# Reading the binding surface of a halobacterial zinc finger protein

A tryptophan sits on a helix of our target, a small CPxCG-related zinc finger protein from Halobacteria. Around it lie other hydrophobic side chains, a scattering of charges and the edge of a strand.

The target sequence: MSDAGPTFECARCGATFDTGTSHTELVRRDFVDRPRPSKIERLCPDCWRAYVDDFLDRDFEAELAAYEAEPEA

The starting design, a 92-residue minibinder: GLSLKRVEEVIAEIRRRADDPSYEVYAFPDERGDFWIVAYNPNTDRAISAVFPNGEPDPDGVPIFVLSEDEYSRRVIRYLMRLVRRYLRRLR

Predicted starting complex, target first:
């Protein structure tokens, strides 16, 4: 029972977080030939970062850091 | 390859989740070849995004990222909007 209000479980690591904790919703939907109802999975910040790197097959954190180091054009 | 119909289906899902006509939606390839869909709300600085790696349709469906107000999400939004601006300049 939550004393601080609603919670979510991270779909990747299984830990429980308050919904006030920063998180990203991952909505999965099959749009190819057989549309299905949306499945909503919530990821805590660490798992969201790991998911993006794996999904895009790139070091996304390094790309963000490189962008932030560039002067504005 | 990735069809216009597929892109439009994902945009429609993003618009349903946004439920706010202020979102501006952009669909574009980046320089690495990934195809992005970015919905950005200039009134709230929030965004909803999807991406097709290598511009290929995803047979298991495409994840839609609802970006929040946390610092990591804000960094991601700033990066995506730079990609949007870069793409728009190429169209001119």
């Amino acid at each position: 029972m939550s004393d601080a209000g609603p919670t979510f479980e991270c779909a990747r690591c299984g830990a429980t977080f308050d919904t006030g904790t920063s998180h990203t919703e991952l909505v999965r939907r099959d749009f190819v030939d057989r549309p299905r109802p949306s499945k909503i999975e919530r990821l805590c910040p660490d798992c969201w970062r790991a998911y993006v790197d794996d999904f895009l097959d790139r070091d996304f954190e390094a790309e963000l850091a490189a962008y932030e180091a560039e002067p504005e054009a | 390859g990735l069809s216009l119909k597929r892109v439009e289906e994902v945009i429609a899902e993003i618009r349903r989740r946004a439920d706010d006509p202020s979102y501006e939606v952009y669909a574009f390839p980046d320089e690495r070849g990934d195809f992005w869909i970015v919905a950005y709300n200039p009134n709230t600085d929030r965004a909803i995004s999807a991406v097709f790696p290598n511009g290929e349709p995803d047979p298991d469906g495409v994840p839609i990222f609802v970006l929040s107000e946390d610092e990591y999400s804000r960094r991601v939004i700033r990066y995506l909007m730079r990609l949007v601006r870069r793409y728009l300049r190429r169209l001119r």

All structures and binding effects here are computed, not measured, and may be mistaken. Each design is built on the best so far, the baseline, and compared with it. Edited residues are the binder's, and the partners they touch are the target's.

## The hydrophobic face and its rim

Arg6, in the binder's first helix, rests on target Phe31. Among the loop residues, Pro57 has no steady partner and Asp58 grazes Phe55. Tyr72, in the second helix, lies against Trp48, Arg49 and Leu64. True or false: R6Q, P57V, D58P and Y72F would cost some binding?

False; binding is predicted to improve, and this becomes the baseline. Gln6 and Val57 only brush Phe31, Pro58 settles on Phe55, and Phe72 keeps the tyrosine's partners. Shedding polar groups beside hydrophobic residues may help, though no edit can be credited alone.

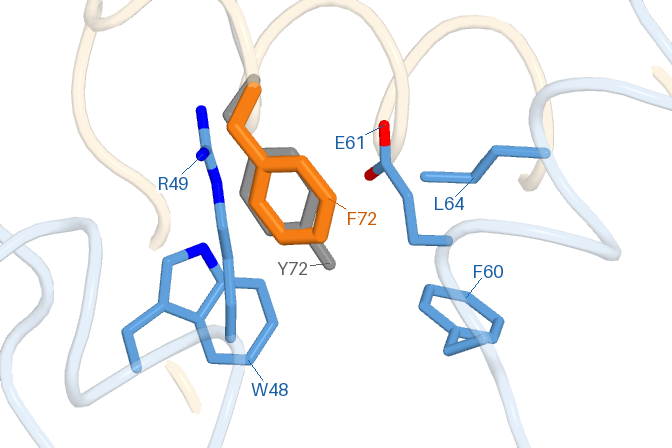
Y72F near Trp48, Arg49 and Leu64, with the old side chain gray, the new one orange and target residues blue. These views use one predicted model apiece and draw its polar contacts as dashes; only those that persist from model to model count as bonds in the text.

In the first helix, Glu9 touches Phe31 and pairs with target Arg34, while Arg17 pairs with Glu25 and touches Val27. Assume we introduce E9F and R17M. Is binding predicted to drop?

Yes, sharply, and the model finds no reliable arrangement for the complex. Neither replacement can form a salt bridge, a plausible cause.

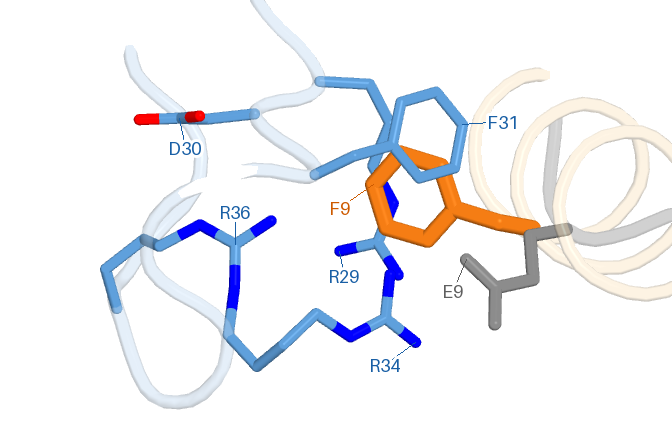
E9F, overlaid on the baseline pose, near target Phe31 and Arg34.

Binder Glu13 lies on Arg29, Leu67 on Trp48, and Phe72 among Trp48, Arg49 and Leu64. Arg75 touches Leu64 and pairs with Glu61 and Glu68. Can you tell me whether E13L, L67A, F72W and R75Y should keep, gain or lose binding?

They are likely to lose a great deal, with no dependable docking. Alanine offers Trp48 less surface, tryptophan may crowd its neighbors, and tyrosine lacks the charge that suits the glutamates.

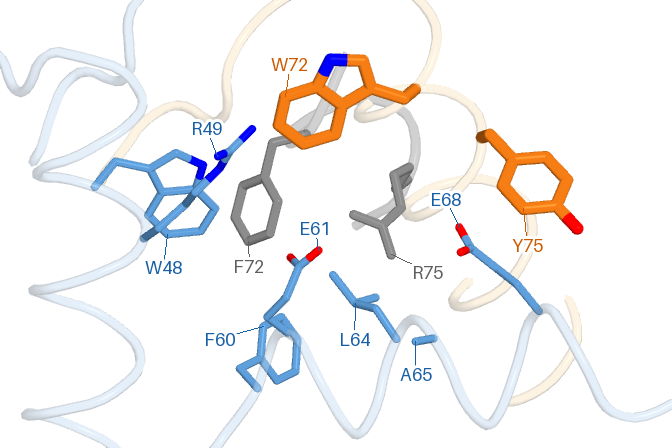
F72W and R75Y, overlaid on the baseline pose, near target Trp48, Glu61, Leu64 and Glu68.

Glu9 meets Phe31 and Arg34, the strand residue Val51 meets Phe55 and Leu56, Ser73 hydrogen-bonds to Trp48, and Arg86 has no regular partner. How would you characterise E9V, V51W, S73M and R86N?

Predicted binding is severely impaired, and the binder's placement is uncertain. Tryptophan may not fit where valine does, and the polar links from positions 9 and 73 are forfeited.

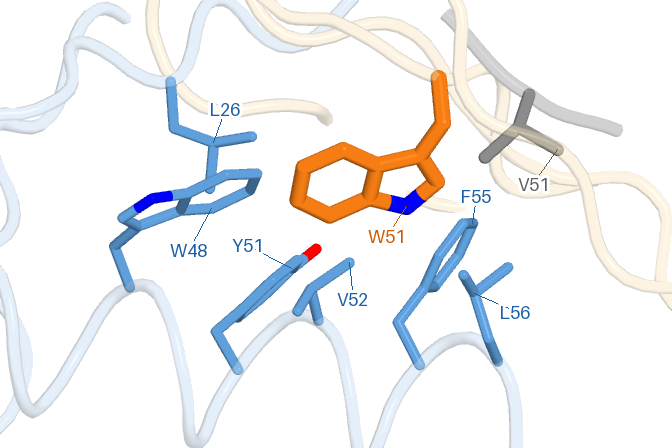
V51W, overlaid on the baseline pose, near target Phe55 and Leu56.

Glu13 touches Arg29, whose backbone bonds to Val62, itself resting on Phe31. Arg75 holds Glu61 and Glu68, and Tyr79 covers Phe60, Leu64 and Tyr67. True or false: E13R, V62I, R75F and Y79S would weaken binding?

True, and heavily so in the prediction, which yields no trustworthy complex. Arginine would face another arginine, position 75 loses its charge, and serine cannot cover what a ring does.

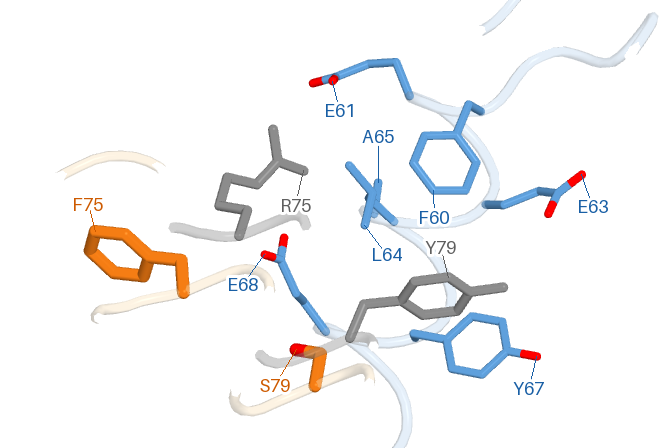
R75F and Y79S, overlaid on the baseline pose, near target Phe60, Glu61, Tyr67 and Glu68.

## The paired strands and nearby loops

Binder Ile64 and Val66 meet Val27 and Glu25, respectively, through both backbone and side chain, while Glu13 touches Arg29. Suppose we make E13Q, I64Y and V66Y. Does predicted binding fall?

It falls steeply, leaving the pose unresolved. Neighboring tyrosines may be too bulky for the strand pairing, but the change at 13 could also be responsible.

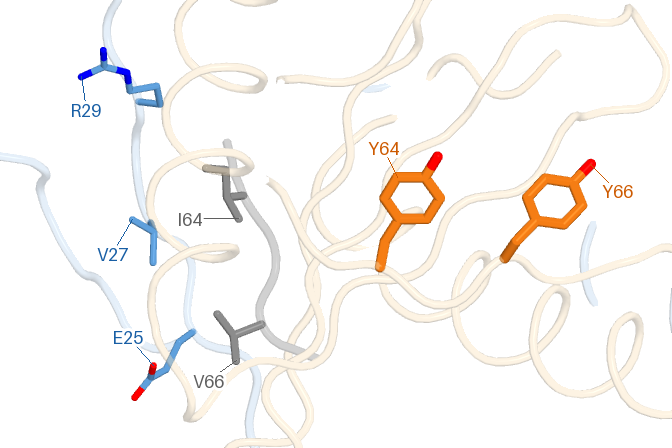
I64Y and V66Y, overlaid on the baseline pose, near target Glu25 and Val27.

Arg17 pairs with Glu25, Pro58 rests on Phe55, Gly61 skims target Arg28 through Asp30, and Arg75 pairs with Glu61 and Glu68. Would you expect R17K, P58L, G61N and R75E to keep, gain or lose binding?

A large loss is likely, with no convincing pose. The clearest suspect is the charge reversal at 75, which would set an acid beside acids.

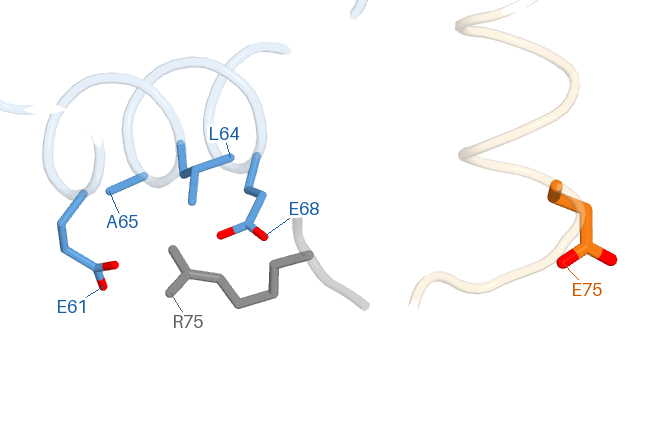
R75E, overlaid on the baseline pose, near target Glu61 and Glu68.

Gly61 barely reaches the target, Pro63 sits on Leu26, Tyr51 and Phe55, and Ser68 touches His23 and bonds to its backbone. How would you describe the effect of G61A, P63V and S68K?

Predicted binding is essentially unchanged, so the baseline stays. Ala61 reaches Leu26, Val63 adds Thr24, and Lys68 bonds to Thr19's backbone instead. Elsewhere, binder Arg32 loses its bonds to the target backbone and Trp36 leaves Phe60, so gains and losses may cancel.

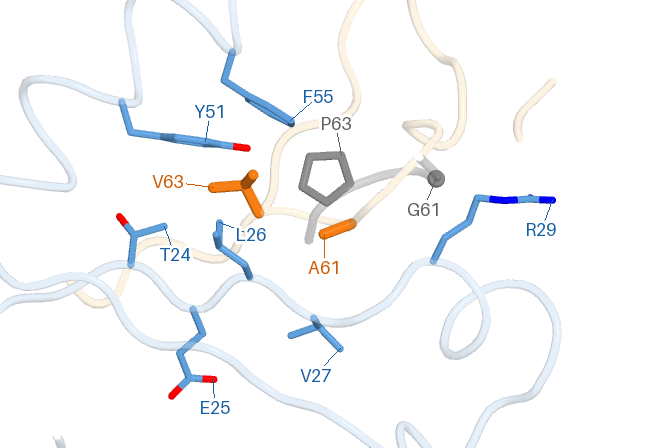
P63V and G61A near target Thr24, Leu26, Tyr51 and Phe55.

Binder Asp30 pairs with Arg58, Val57 brushes Phe31, and Leu67 lies against Trp48. True or false: D30E, V57P and L67K would sacrifice binding?

True; the predicted loss is large and the docking unreliable. Lysine may be a poor substitute for leucine's hydrophobic surface, and a longer acid may misplace the salt bridge.

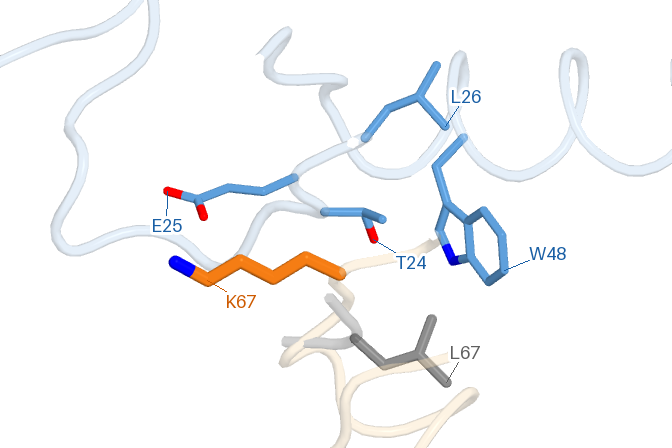
L67K, overlaid on the baseline pose, near target Leu26 and Trp48.

## The helices and their neighbors

Glu13 leans on Arg29, and Arg75 reaches across Leu64 to Glu61 and Glu68. If we introduce E13P and R75G, is binding predicted to drop?

Yes, drastically, with no credible pose. Proline and glycine both tend to destabilize helices, so the binder's fold may suffer along with its contacts.

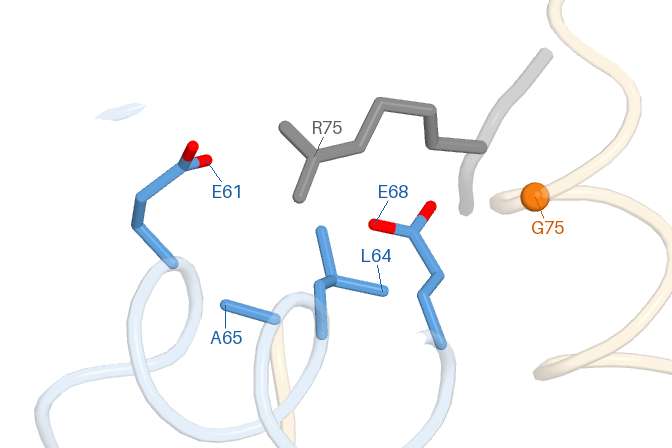
R75G, overlaid on the baseline pose, near target Glu61, Leu64 and Glu68.

Glu9 contacts Phe31 and Arg34, Glu13 contacts Arg29, and Val51 nestles against Phe55 and Leu56. What do you expect of E9M, E13D and V51E: binding kept, gained or lost?

Much of it is likely lost, and the model cannot place the binder securely. Burying a carboxylate against hydrophobic residues would be costly, though the helix edits may contribute.

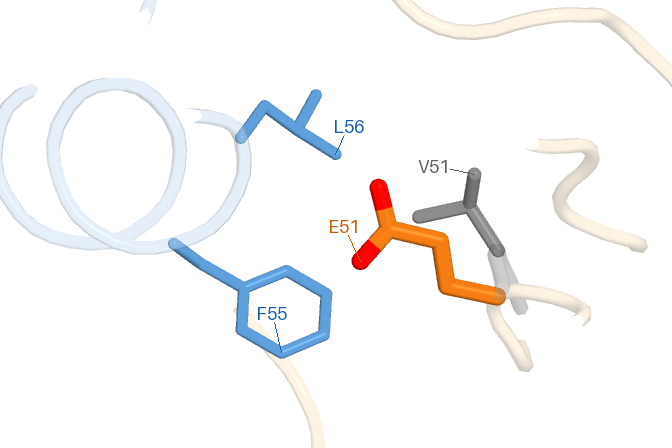
V51E, overlaid on the baseline pose, near target Phe55 and Leu56.

Pro58 touches Phe55, and Ser73 hydrogen-bonds to Trp48. How would you characterise P58S with S73T?

Predicted binding is greatly impaired, without a reliable pose. Serine gives up proline's rigidity and nonpolar ring, while threonine keeps a hydroxyl but adds a branch that may fit poorly. Either could matter.

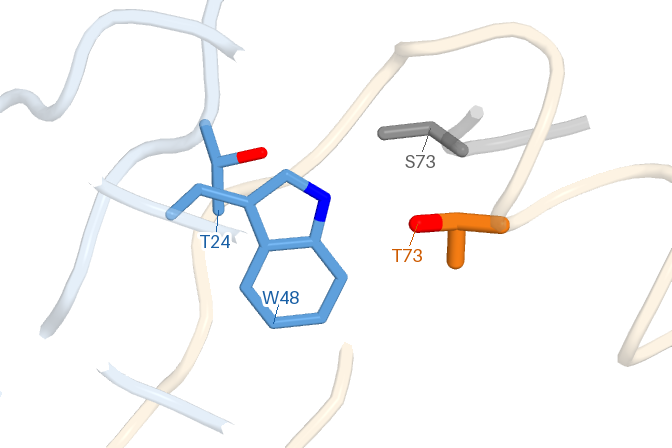
S73T, overlaid on the baseline pose, near target Thr24 and Trp48.

Glu9 meets Phe31 and Arg34, Pro59 has no lasting contact, and Leu67 meets Trp48. True or false: E9N, P59I and L67Q would reduce binding?

True, by a wide predicted margin, and no clear pose emerges. Alanine, lysine and now glutamine at 67 all accompany losses, suggesting that Trp48 favors a sizeable hydrophobic neighbor, although none is tested alone.

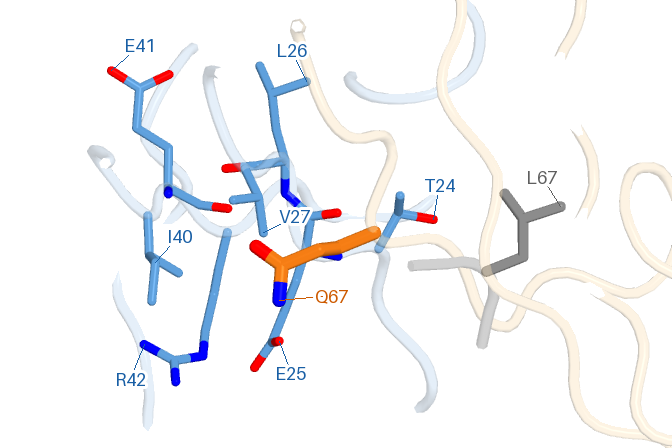
L67Q, overlaid on the baseline pose, near target Thr24, Glu25 and Leu26.

## The strand edge and the helical face

Val62 bonds to Arg29's backbone and touches Phe31, while Phe65 contacts Thr24, Leu26, Trp48 and Tyr51. Glu69 grazes Ser22, and Phe72 meets Trp48, Arg49 and Leu64. Assume V62Y, F65M, E69I and F72Y. Does predicted binding decline?

No, it stays about level, and the baseline stands. Met65 touches Thr24, Trp48 and Val52, Ile69 has no steady partner, and Tyr72 keeps the same neighbors. The strand slips by two residues: Tyr62 now bonds to Val27, Ile64 to Glu25 and Val66 to His23. Backbone bonds can form in either register, which may explain the tolerance.

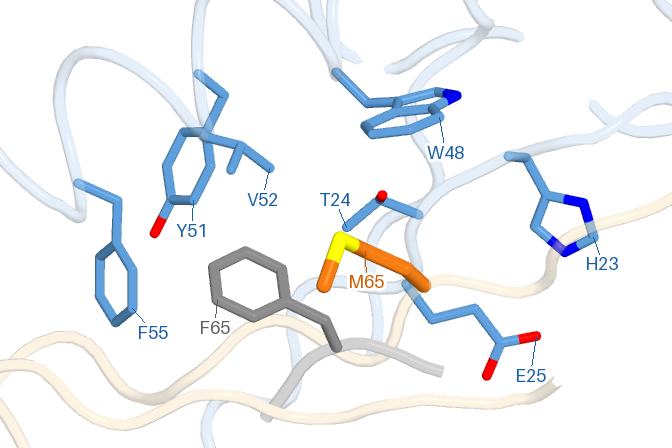
F65M near target Thr24, Trp48, Tyr51 and Val52.

Gln6 brushes Phe31, Glu13 touches Arg29, binder Asp34 pairs with Arg58, and Pro58 rests on Phe55. Can you say whether Q6E, E13D, D34N and P58A keep, gain or lose binding?

They likely lose it badly, and the pose is in doubt. Asparagine cannot sustain the salt bridge, and the shorter side chains at 13 and 58 may fall short of their partners.

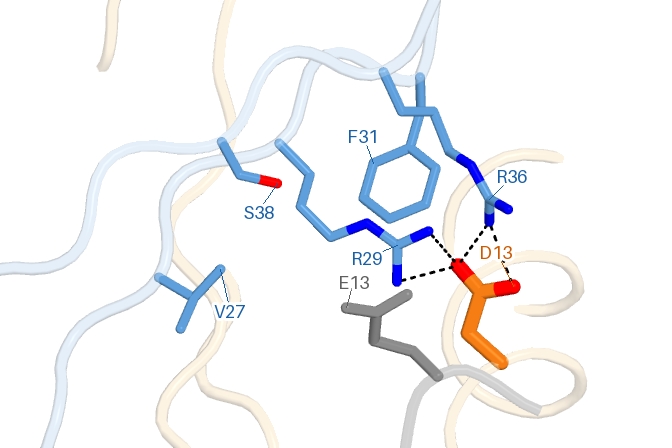
E13D near target Arg29, Phe31 and Ser38.

Val66 lies on Glu25 and bonds to its backbone, while Val76 touches Phe60. What becomes of binding with V66I and V76L?

It is predicted to improve, giving a new baseline. Both residues keep their partners, and Phe72 now reaches Phe60 too, despite some contacts lost elsewhere. Slightly larger aliphatic groups may fill the interface more snugly.

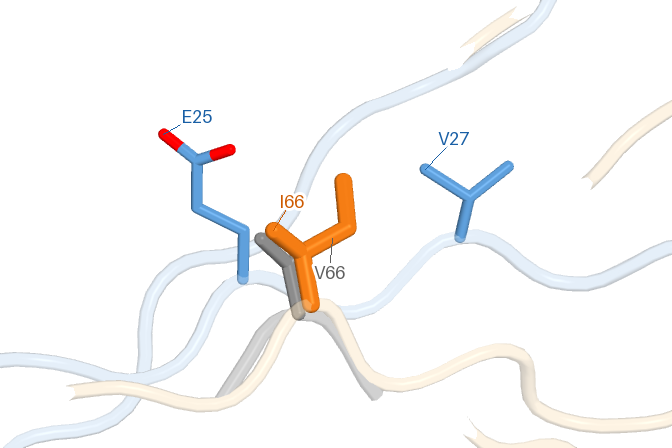
V66I near target Glu25 and Val27.

In this baseline, Ser68 bonds to Ser22 and touches His23, Glu69 grazes Ser22, and the terminal Arg92 has no steady partner. True or false: S68G, E69D and R92Q would cost binding?

False; predicted binding rises, and all three edits carry forward. Gly68 bonds through its backbone to His23 and Thr24, while Asp69 and Asp70 bond to Ser22. Gln92 still makes no steady contact. Glycine's flexibility may let the loop extend the strand pairing.

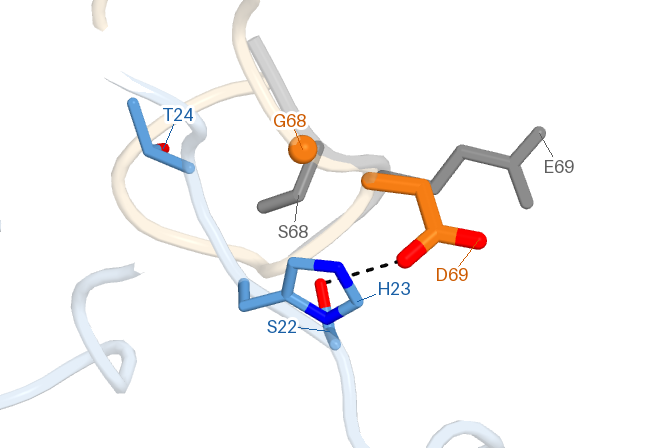
S68G and E69D near target Ser22, His23 and Thr24.

Leu76 rests on Phe60, and Arg82, further along the helix, just reaches target Tyr67 and Glu70. Suppose we introduce L76F and R82Y. Is binding predicted to drop?

Yes, it drops, and the baseline stays. Phe76 adds Trp48 and Tyr82 settles on Tyr67, but Val62 and Pro63 lose their packing against Arg29 and Leu26. The larger ring may nudge the partners out of alignment, though the contacts do not settle the cause.

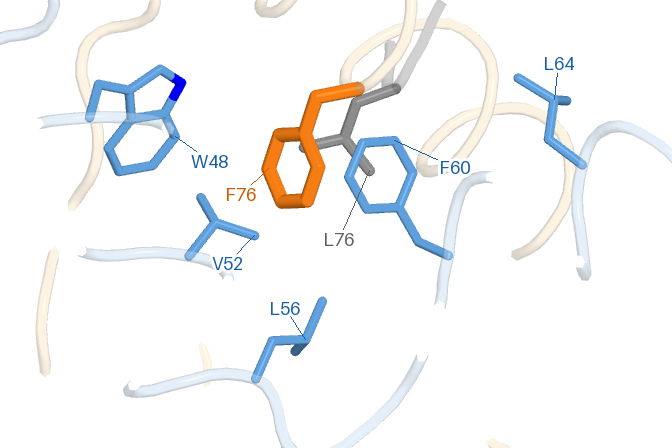
L76F near target Trp48, Leu56 and Phe60.

## The whole interface

The best design carries R6Q, P57V, D58P, V66I, S68G, E69D, Y72F, V76L and R92Q. Its predicted binding is far better than the starting design's, and its interface is modelled with confidence.

Its sequence: GLSLKQVEEVIAEIRRRADDPSYEVYAFPDERGDFWIVAYNPNTDRAISAVFPNGEVPPDGVPIFILGDDEFSRRLIRYLMRLVRRYLRRLQ

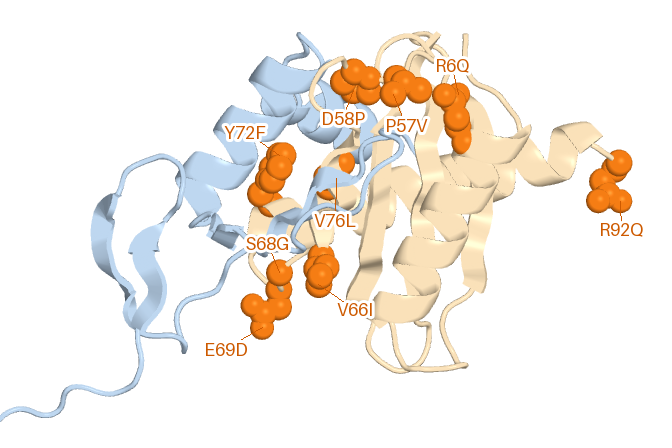
The final complex, target pale blue and binder pale orange, with side chains that differ from the start as orange spheres.

So what does this target want? The predictions favor a binder strand whose positions 62, 64 and 66 pair with target Arg29, Val27 and Glu25, followed by glycine and aspartate to engage Ser22 through Thr24.

They also favor fitted hydrophobic packing. Binder Phe65, Leu67 and Phe72 surround Trp48, with Ser73 supplying a hydrogen bond. Trp36, Val51 and Pro58 cover Phe55 and Leu56 between them, Leu76 meets Phe60, and Tyr79 lies on Leu64 and Tyr67. At the rim, they favor complementary charges: binder Arg75 for Glu61 and Glu68, Asp30 and Asp34 for Arg58, and Glu9 near Arg29.

The predictions argue against charged or polar residues at 51 and 67, large rings at 51, 64, 66 and 76, tryptophan at 72, and replacing Glu9, Glu13, Pro58 or Arg75. Because these edits always come in company, each warning remains an inference.